# Fitting a minibinder to an M15 family metallopeptidase

One site on an M15 family metallopeptidase from Bacillota poses a mixed chemical problem. Nonpolar side chains, which tend to shelter from water, lie beside acidic residues and backbone groups that need polar partners when buried. A binder has to accommodate both.

Target sequence: MDKGVSFNGSYYSVQGKSGDIVIANKHYPLAADYNPGEDPTAVAALHELIAAMQAEGYAISDQYSGFRSYETQVDLYQSYVNQDGAAAADRYSARPGYSEHQTGLAFDL

Starting 93-residue minibinder: DDFDFDFPELGRKSSEFSGFFRLFLFGILSNDVEEFKEFVALFLEKLDESDVDDSVKRVSKKFAELMLEALESGNHNVSLFLLRLFYRFLRNQ

Structure prediction before any mutation:
Amino acid sequence: MDKGVSFNGSYYSVQGKSGDIVIANKHYPLAADYNPGEDPTAVAALHELIAAMQAEGYAISDQYSGFRSYETQVDLYQSYVNQDGAAAADRYSARPGYSEHQTGLAFDL
Amino acid sequence: DDFDFDFPELGRKSSEFSGFFRLFLFGILSNDVEEFKEFVALFLEKLDESDVDDSVKRVSKKFAELMLEALESGNHNVSLFLLRLFYRFLRNQ
């Protein structure tokens, strides 16, 4: 485990001055029952950003891909494996517990 | 300690800005709001001098504003989320 990283039962983090900084990647899984929903401050910022980009003429939708529970990621990952096999699926999809989308702080525009 | 934050070189139009992303990351992780403001000011000055489209300049200014607001509120995670989106936005320009 990398120096300065700790686990609180739900997610790994490093200490920032104003609180924990969440880490989620292939080395730092999230607990299966960690289910925070979308972070409301992140969503508010995202909506302001989408509006600004739309005002500039960017083809960007407010139908983003945001929070996904562990269970949703299980179903999503399995569907990709069924379609393309595990090796291919691993190139473009996280396994359950390893998706940033489970933190509520990741959004695909 | 290194995080898994990686900002590889941006595209040709945006490559002159790659160094700023490490400065933004440093400012966010250290929660040094005054230093982050300085990095933003330098970035925006260089952006205004560049040949990028005005729409890119205006969207980039919005990203910087939102990152700063999140940082001032103590929201490291939201500021980092915005930084990653900003990188992806510039990479696509």

All structures and outcomes here were computed, and none was measured at the bench.

In the starting model, binder helix 3 lay along the target helix bearing E48, L49, M53 and E56. Binder helix 4 reached from the target's K17 loop and D20–V22 strand across to L109 and Y58. Each variant was made from the best design so far and compared with it.

## V78W

With V78W, the complex was predicted to form less readily. In binder helix 4, valine had rested against target T41 and A42. Tryptophan left T41 and spread to A45, L46 and F107, while binder F81 lost target A42 and L46. The large indole probably crowded its neighbor, and valine stayed.

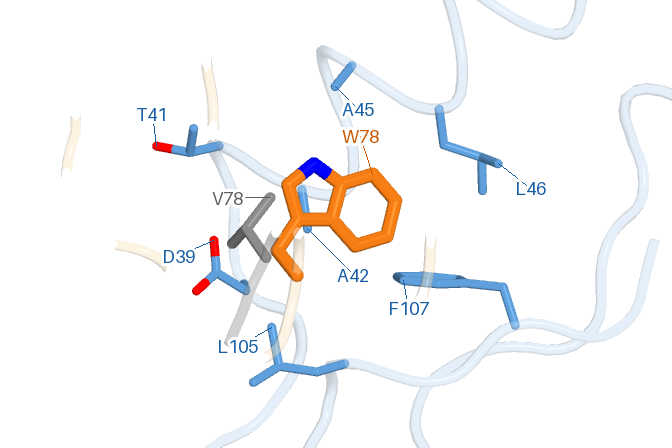
V78W near target A42, A45, L46 and F107, with the old side chain gray, the new one orange and target residues blue. Here and below, any dashes link polar atoms that lie close in one sampled model; the discussion ignores those that don't recur across predictions.

## D4P and Q93L

The D4P/Q93L variant's predicted hold on the target was neither firmer nor looser. Both changes lay in terminal binder loops. Proline met target I23, where aspartate had no lasting contact, and leucine gave up glutamine's faint touch on target Y58. Neither change was kept.

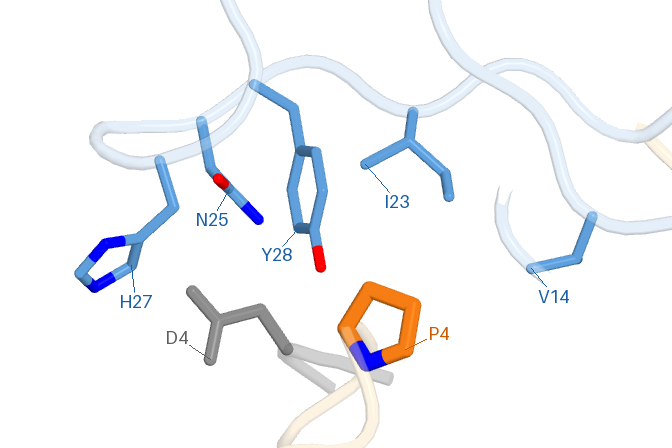
D4P near target V14, I23 and N25.

## D1E

The D1E variant's computed affinity was maintained. The aspartate opening the binder chain had no stable partner. The longer glutamate formed a salt bridge with target R68 but also approached acidic target D108, so attraction and repulsion may have canceled. The change was not adopted.

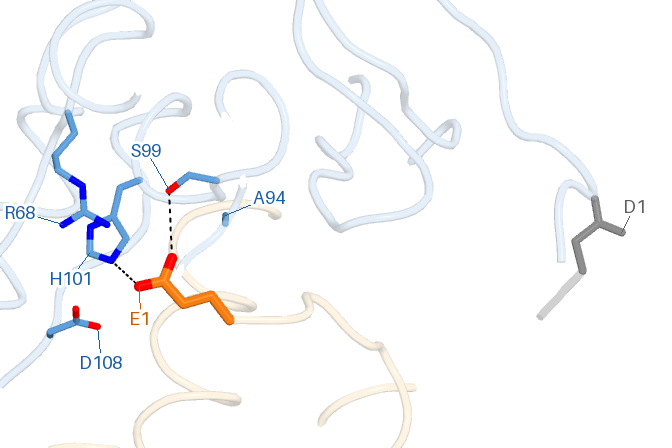
D1E near target R68 and D108, with the old binder laid onto the new pose.

## F89D

F89D was predicted to be unfavorable for binding. The phenylalanine in helix 4 had leaned against target M53 and Y58, whereas aspartate made no persistent contact. A short, charged side chain was presumably a poor cover for this largely nonpolar patch, and F89 remained.

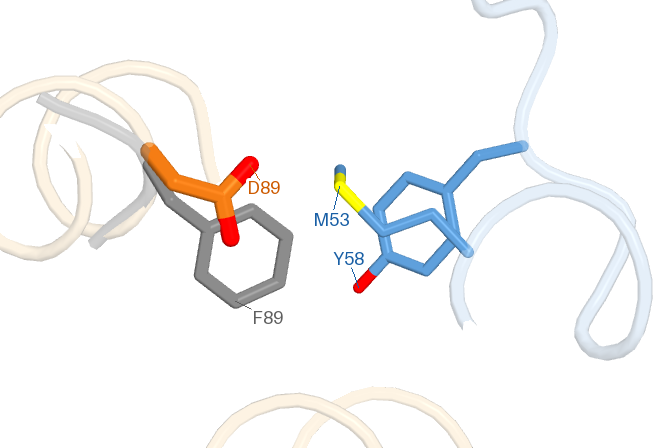
F89D beside target M53 and Y58.

## V78T and F81D

Together, V78T and F81D were expected to weaken binding greatly. In helix 4, threonine kept target A42 but lost T41, and aspartate stayed beside target L46 and F107 but lost A42. The whole binder shifted. Placing a carboxylate among nonpolar groups was a likely cost, although the changes were not tested separately. Both were discarded.

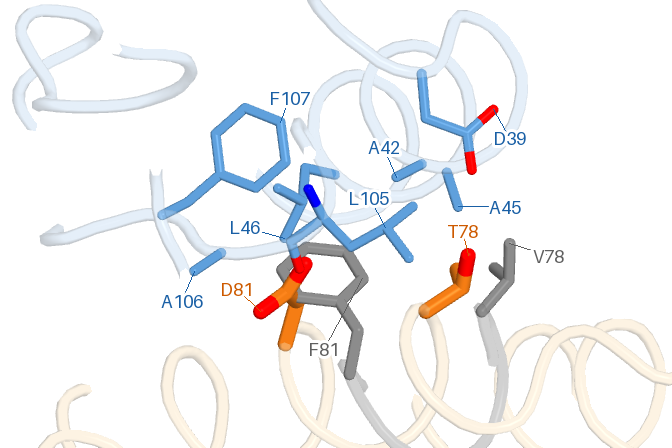
V78T and F81D near target A42, L46 and F107.

## D1S

Upon D1S, the modelled complex formed more readily. Where the binder's terminal aspartate had lacked a partner, serine only grazed the target's D2. Removing a negative charge may have helped, consistent with glutamate bringing no gain, but the contacts offered no clear explanation. This variant became the best design so far.

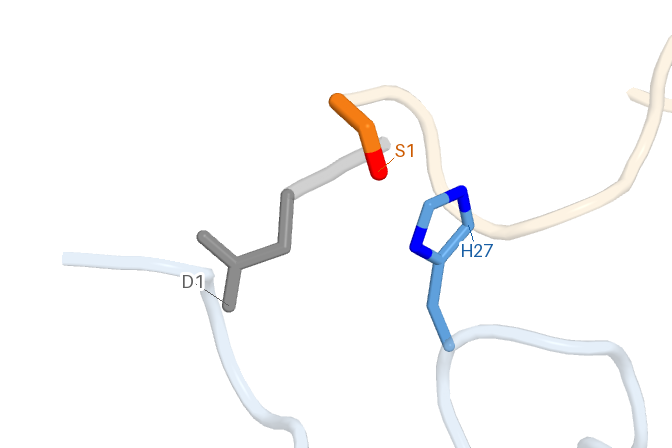
D1S near target H27, with the old binder laid onto the new pose.

## L85A

Against the best design so far, the L85A variant's predicted grip was looser. Leucine in helix 4 had nestled against target L49 and L109. Alanine held neither, and binder F81 also lost target A42 and L46. A methyl group was apparently too short to fill the space, so leucine was retained.

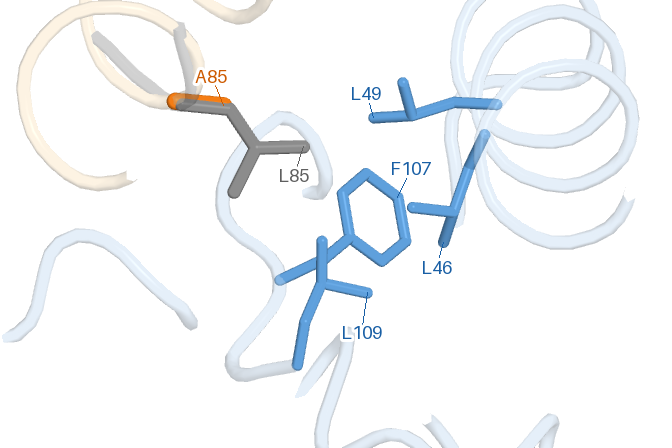
L85A near target L46, L49, F107 and L109.

## S55R and N77R

Predicted affinity fell sharply with S55R and N77R. In helix 3, R55 hydrogen-bonded to the backbone of target E56, replacing serine's bond to that residue. In helix 4, N77 had bonded to the backbone of target D20 and V22. R77 kept the D20 bond and added a D20 salt bridge and a hydrogen bond to target Y11, but lost the V22 bond and I21 contact.

Asparagine's compact amide may have suited the strand better, though position 55 could share the blame. The pair was rejected.

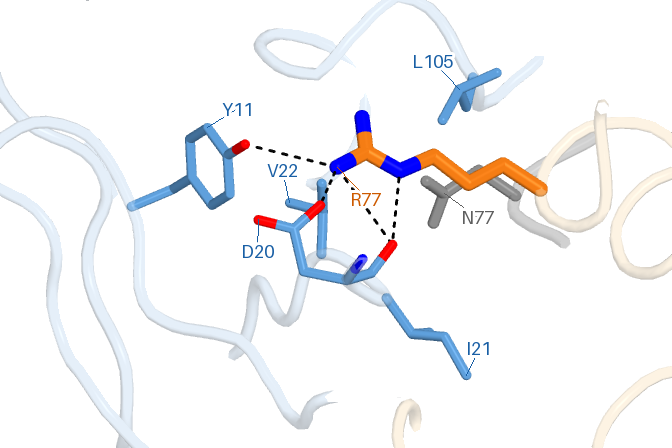
N77R near target Y11, D20, I21 and V22.

## L66F

The computed effect of L66F on binding was unfavorable. Like leucine, phenylalanine in helix 3 touched target E48 and L49. However, binder K62 lost its E48 salt bridge and A52 contact, and binder V59 lost target Y58. The bulkier ring may have disturbed the seating of the helix, and it was not kept.

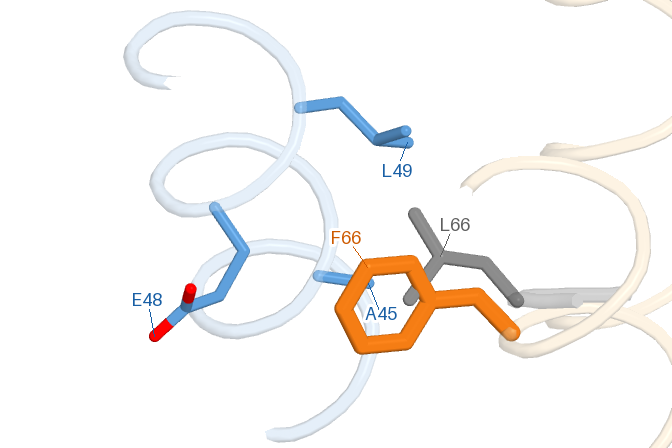
L66F beside target A45, E48 and L49.

## H76Q

H76Q was expected to improve binding. Histidine in helix 4 had touched target G16, S18 and I21 and hydrogen-bonded to the S18 backbone. Glutamine kept I21 and bonded to the target's K17 backbone instead. Its flexible amide may have matched the loop better than a rigid ring. H76Q joined D1S in the best design so far.

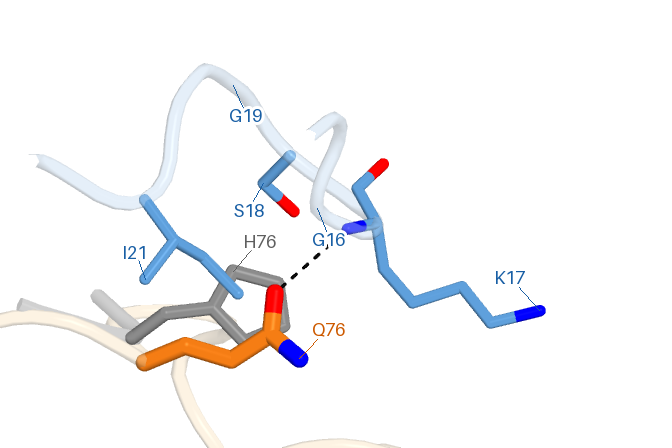
H76Q near target K17, S18 and I21.

## L66I

With L66I, the complex was predicted to form about as readily as before. Isoleucine preserved this helix 3 position's contacts with target E48 and L49 and added A45. Alongside L66F, this suggested room for a different branching pattern but not a larger ring. Leucine stayed.

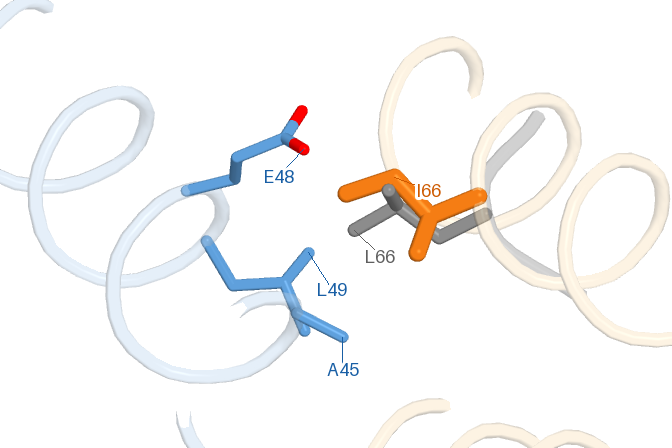
L66I beside target A45, E48 and L49.

## D2S

The D2S variant's modelled hold was essentially unchanged. The binder's D2, in the opening loop, had sat near the target's own D2, and serine merely brushed it. The relieved repulsion was probably minor, as water screens exposed charges well. The change was not carried forward.

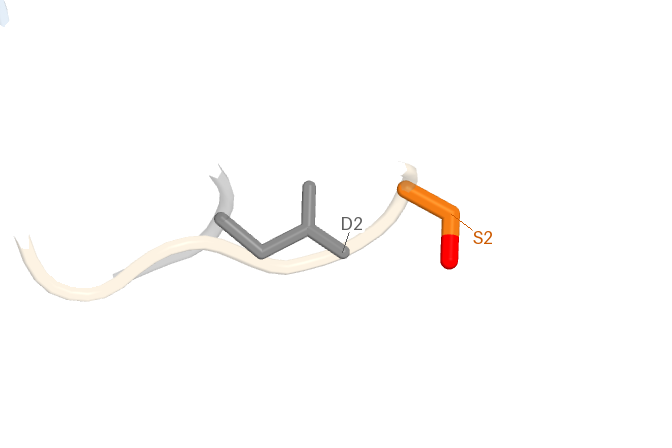
D2S, with the old binder laid onto the new pose and no target residue close enough to draw.

## V59L and N77Y

The V59L/N77Y variant's predicted affinity dropped steeply. Leucine in helix 3 kept valine's contacts with target M53, E56 and Y58 and added A52, which binder K62 lost. Tyrosine in helix 4 still touched target I21 and L105 but lacked asparagine's backbone bonds to D20 and V22. Losing those bonds was a plausible cause, although crowding at position 59 could not be excluded. Neither change was retained.

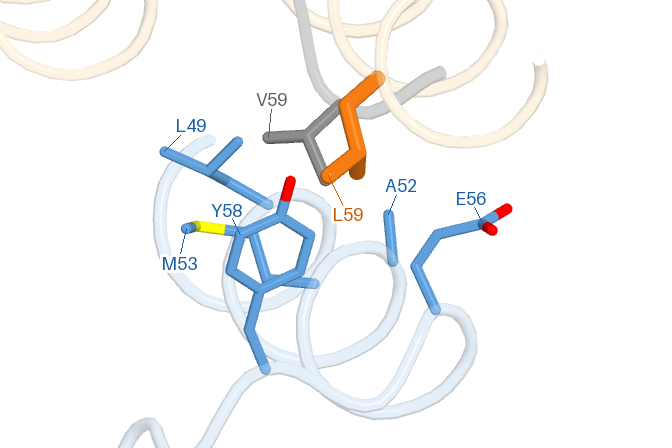
V59L near target A52, M53, E56 and Y58.

## V59S and Q76Y

V59S with Q76Y was computed to be strongly unfavorable. Serine in helix 3 only skimmed target M53, E56 and Y58, where valine had sat closely. Tyrosine in helix 4 touched target S18 and I21 but gave up the K17 backbone bond. New hydrogen bonds from binder S55 and V56 to target Y58 evidently did not compensate. Either change could have been responsible, and both were dropped.

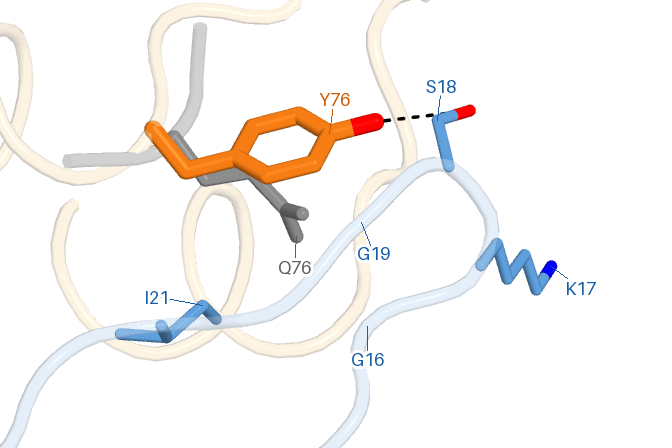
Q76Y near target K17, S18 and I21.

## F63I and F81M

F63I and F81M together were expected to strengthen binding. Isoleucine in helix 3 preserved the contact with target L49. Methionine in helix 4 kept target A42 and F107 and exchanged L46 for L105. Binder S55 gained a hydrogen bond to target Y58, and binder R88 gained one to the target's F107 backbone. Slimmer nonpolar side chains may have let the helices settle better, but neither change could be credited alone. Both entered the best design so far.

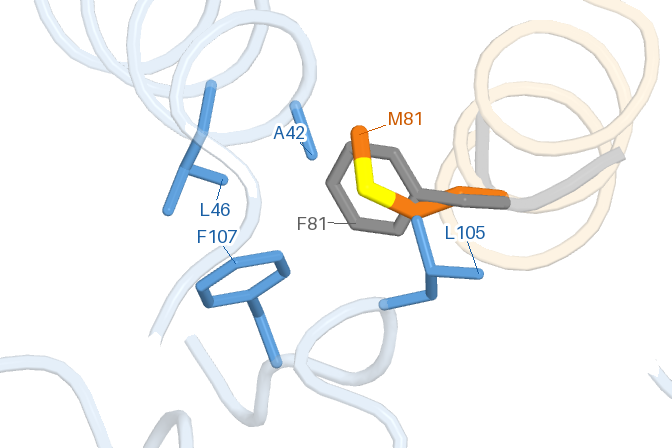
F81M near target A42, L46, L105 and F107.

## L85Y

Upon L85Y, the complex was predicted to assemble less readily. Tyrosine in helix 4 kept leucine's contacts with target L49 and L109 and hydrogen-bonded to the target's F107 backbone. Binder R88 lost its own bond there and its salt bridge with target D108, while binder M81 lost target L105. The ring seemed to displace useful interactions, so leucine remained.

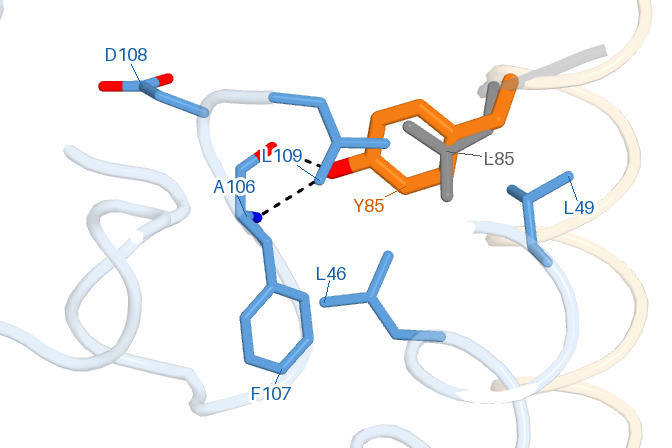
L85Y near target L49, F107, D108 and L109.

## L85Q

The L85Q variant's predicted hold was about as firm as that of the best design so far. Glutamine kept target L49 and L109, added L46 and bonded to the F107 backbone, while binder N77 lost target I21 and binder M81 lost L105. With the alanine and tyrosine results, this suggested that size mattered more than polarity at this helix 4 position. The change was not adopted.

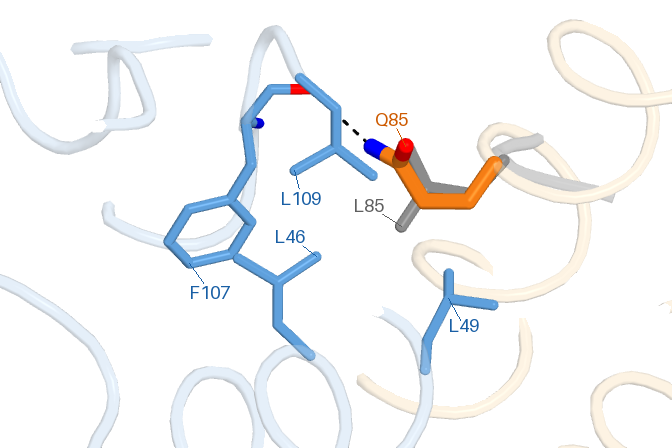
L85Q near target L46, L49, F107 and L109.

## The final design

The best design overall carried D1S, F63I, H76Q and F81M. It was predicted to bind far better than the starting design, and its interface was modelled with confidence.

Final sequence: SDFDFDFPELGRKSSEFSGFFRLFLFGILSNDVEEFKEFVALFLEKLDESDVDDSVKRVSKKIAELMLEALESGNQNVSLMLLRLFYRFLRNQ

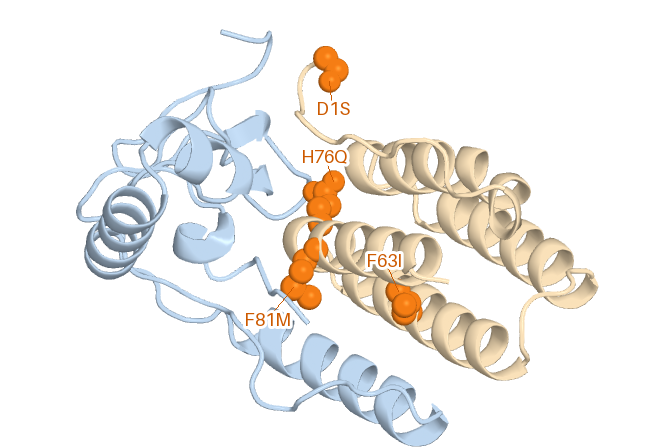
The final complex, with the target pale blue, the binder pale orange and side chains that differ from the start as orange spheres.

## What the target asks of a binder

The predictions favored a core of moderately sized nonpolar side chains. Binder V59, I63 and L66 followed the target helix around L49 and M53, while V78, M81 and L85 covered target A42, F107 and L109. Binder F89 supplied an aromatic face for target M53 and Y58. Isoleucine at 66 and glutamine at 85 were tolerated.

At the target's K17–V22 segment, the predictions favored amides that bond to backbone: Q76 and, on evidence from paired changes only, N77. Binder R58, K62 and R88 formed salt bridges with target E56, E48 and D108, though none was changed directly. Serine was preferred to an acid at binder position 1.

The predictions argued against rings at binder positions 66, 78 and 85, alanine at 85, and aspartate at 89 and probably 81. An added contact was no guarantee of a predicted gain, particularly when neighboring residues lost theirs.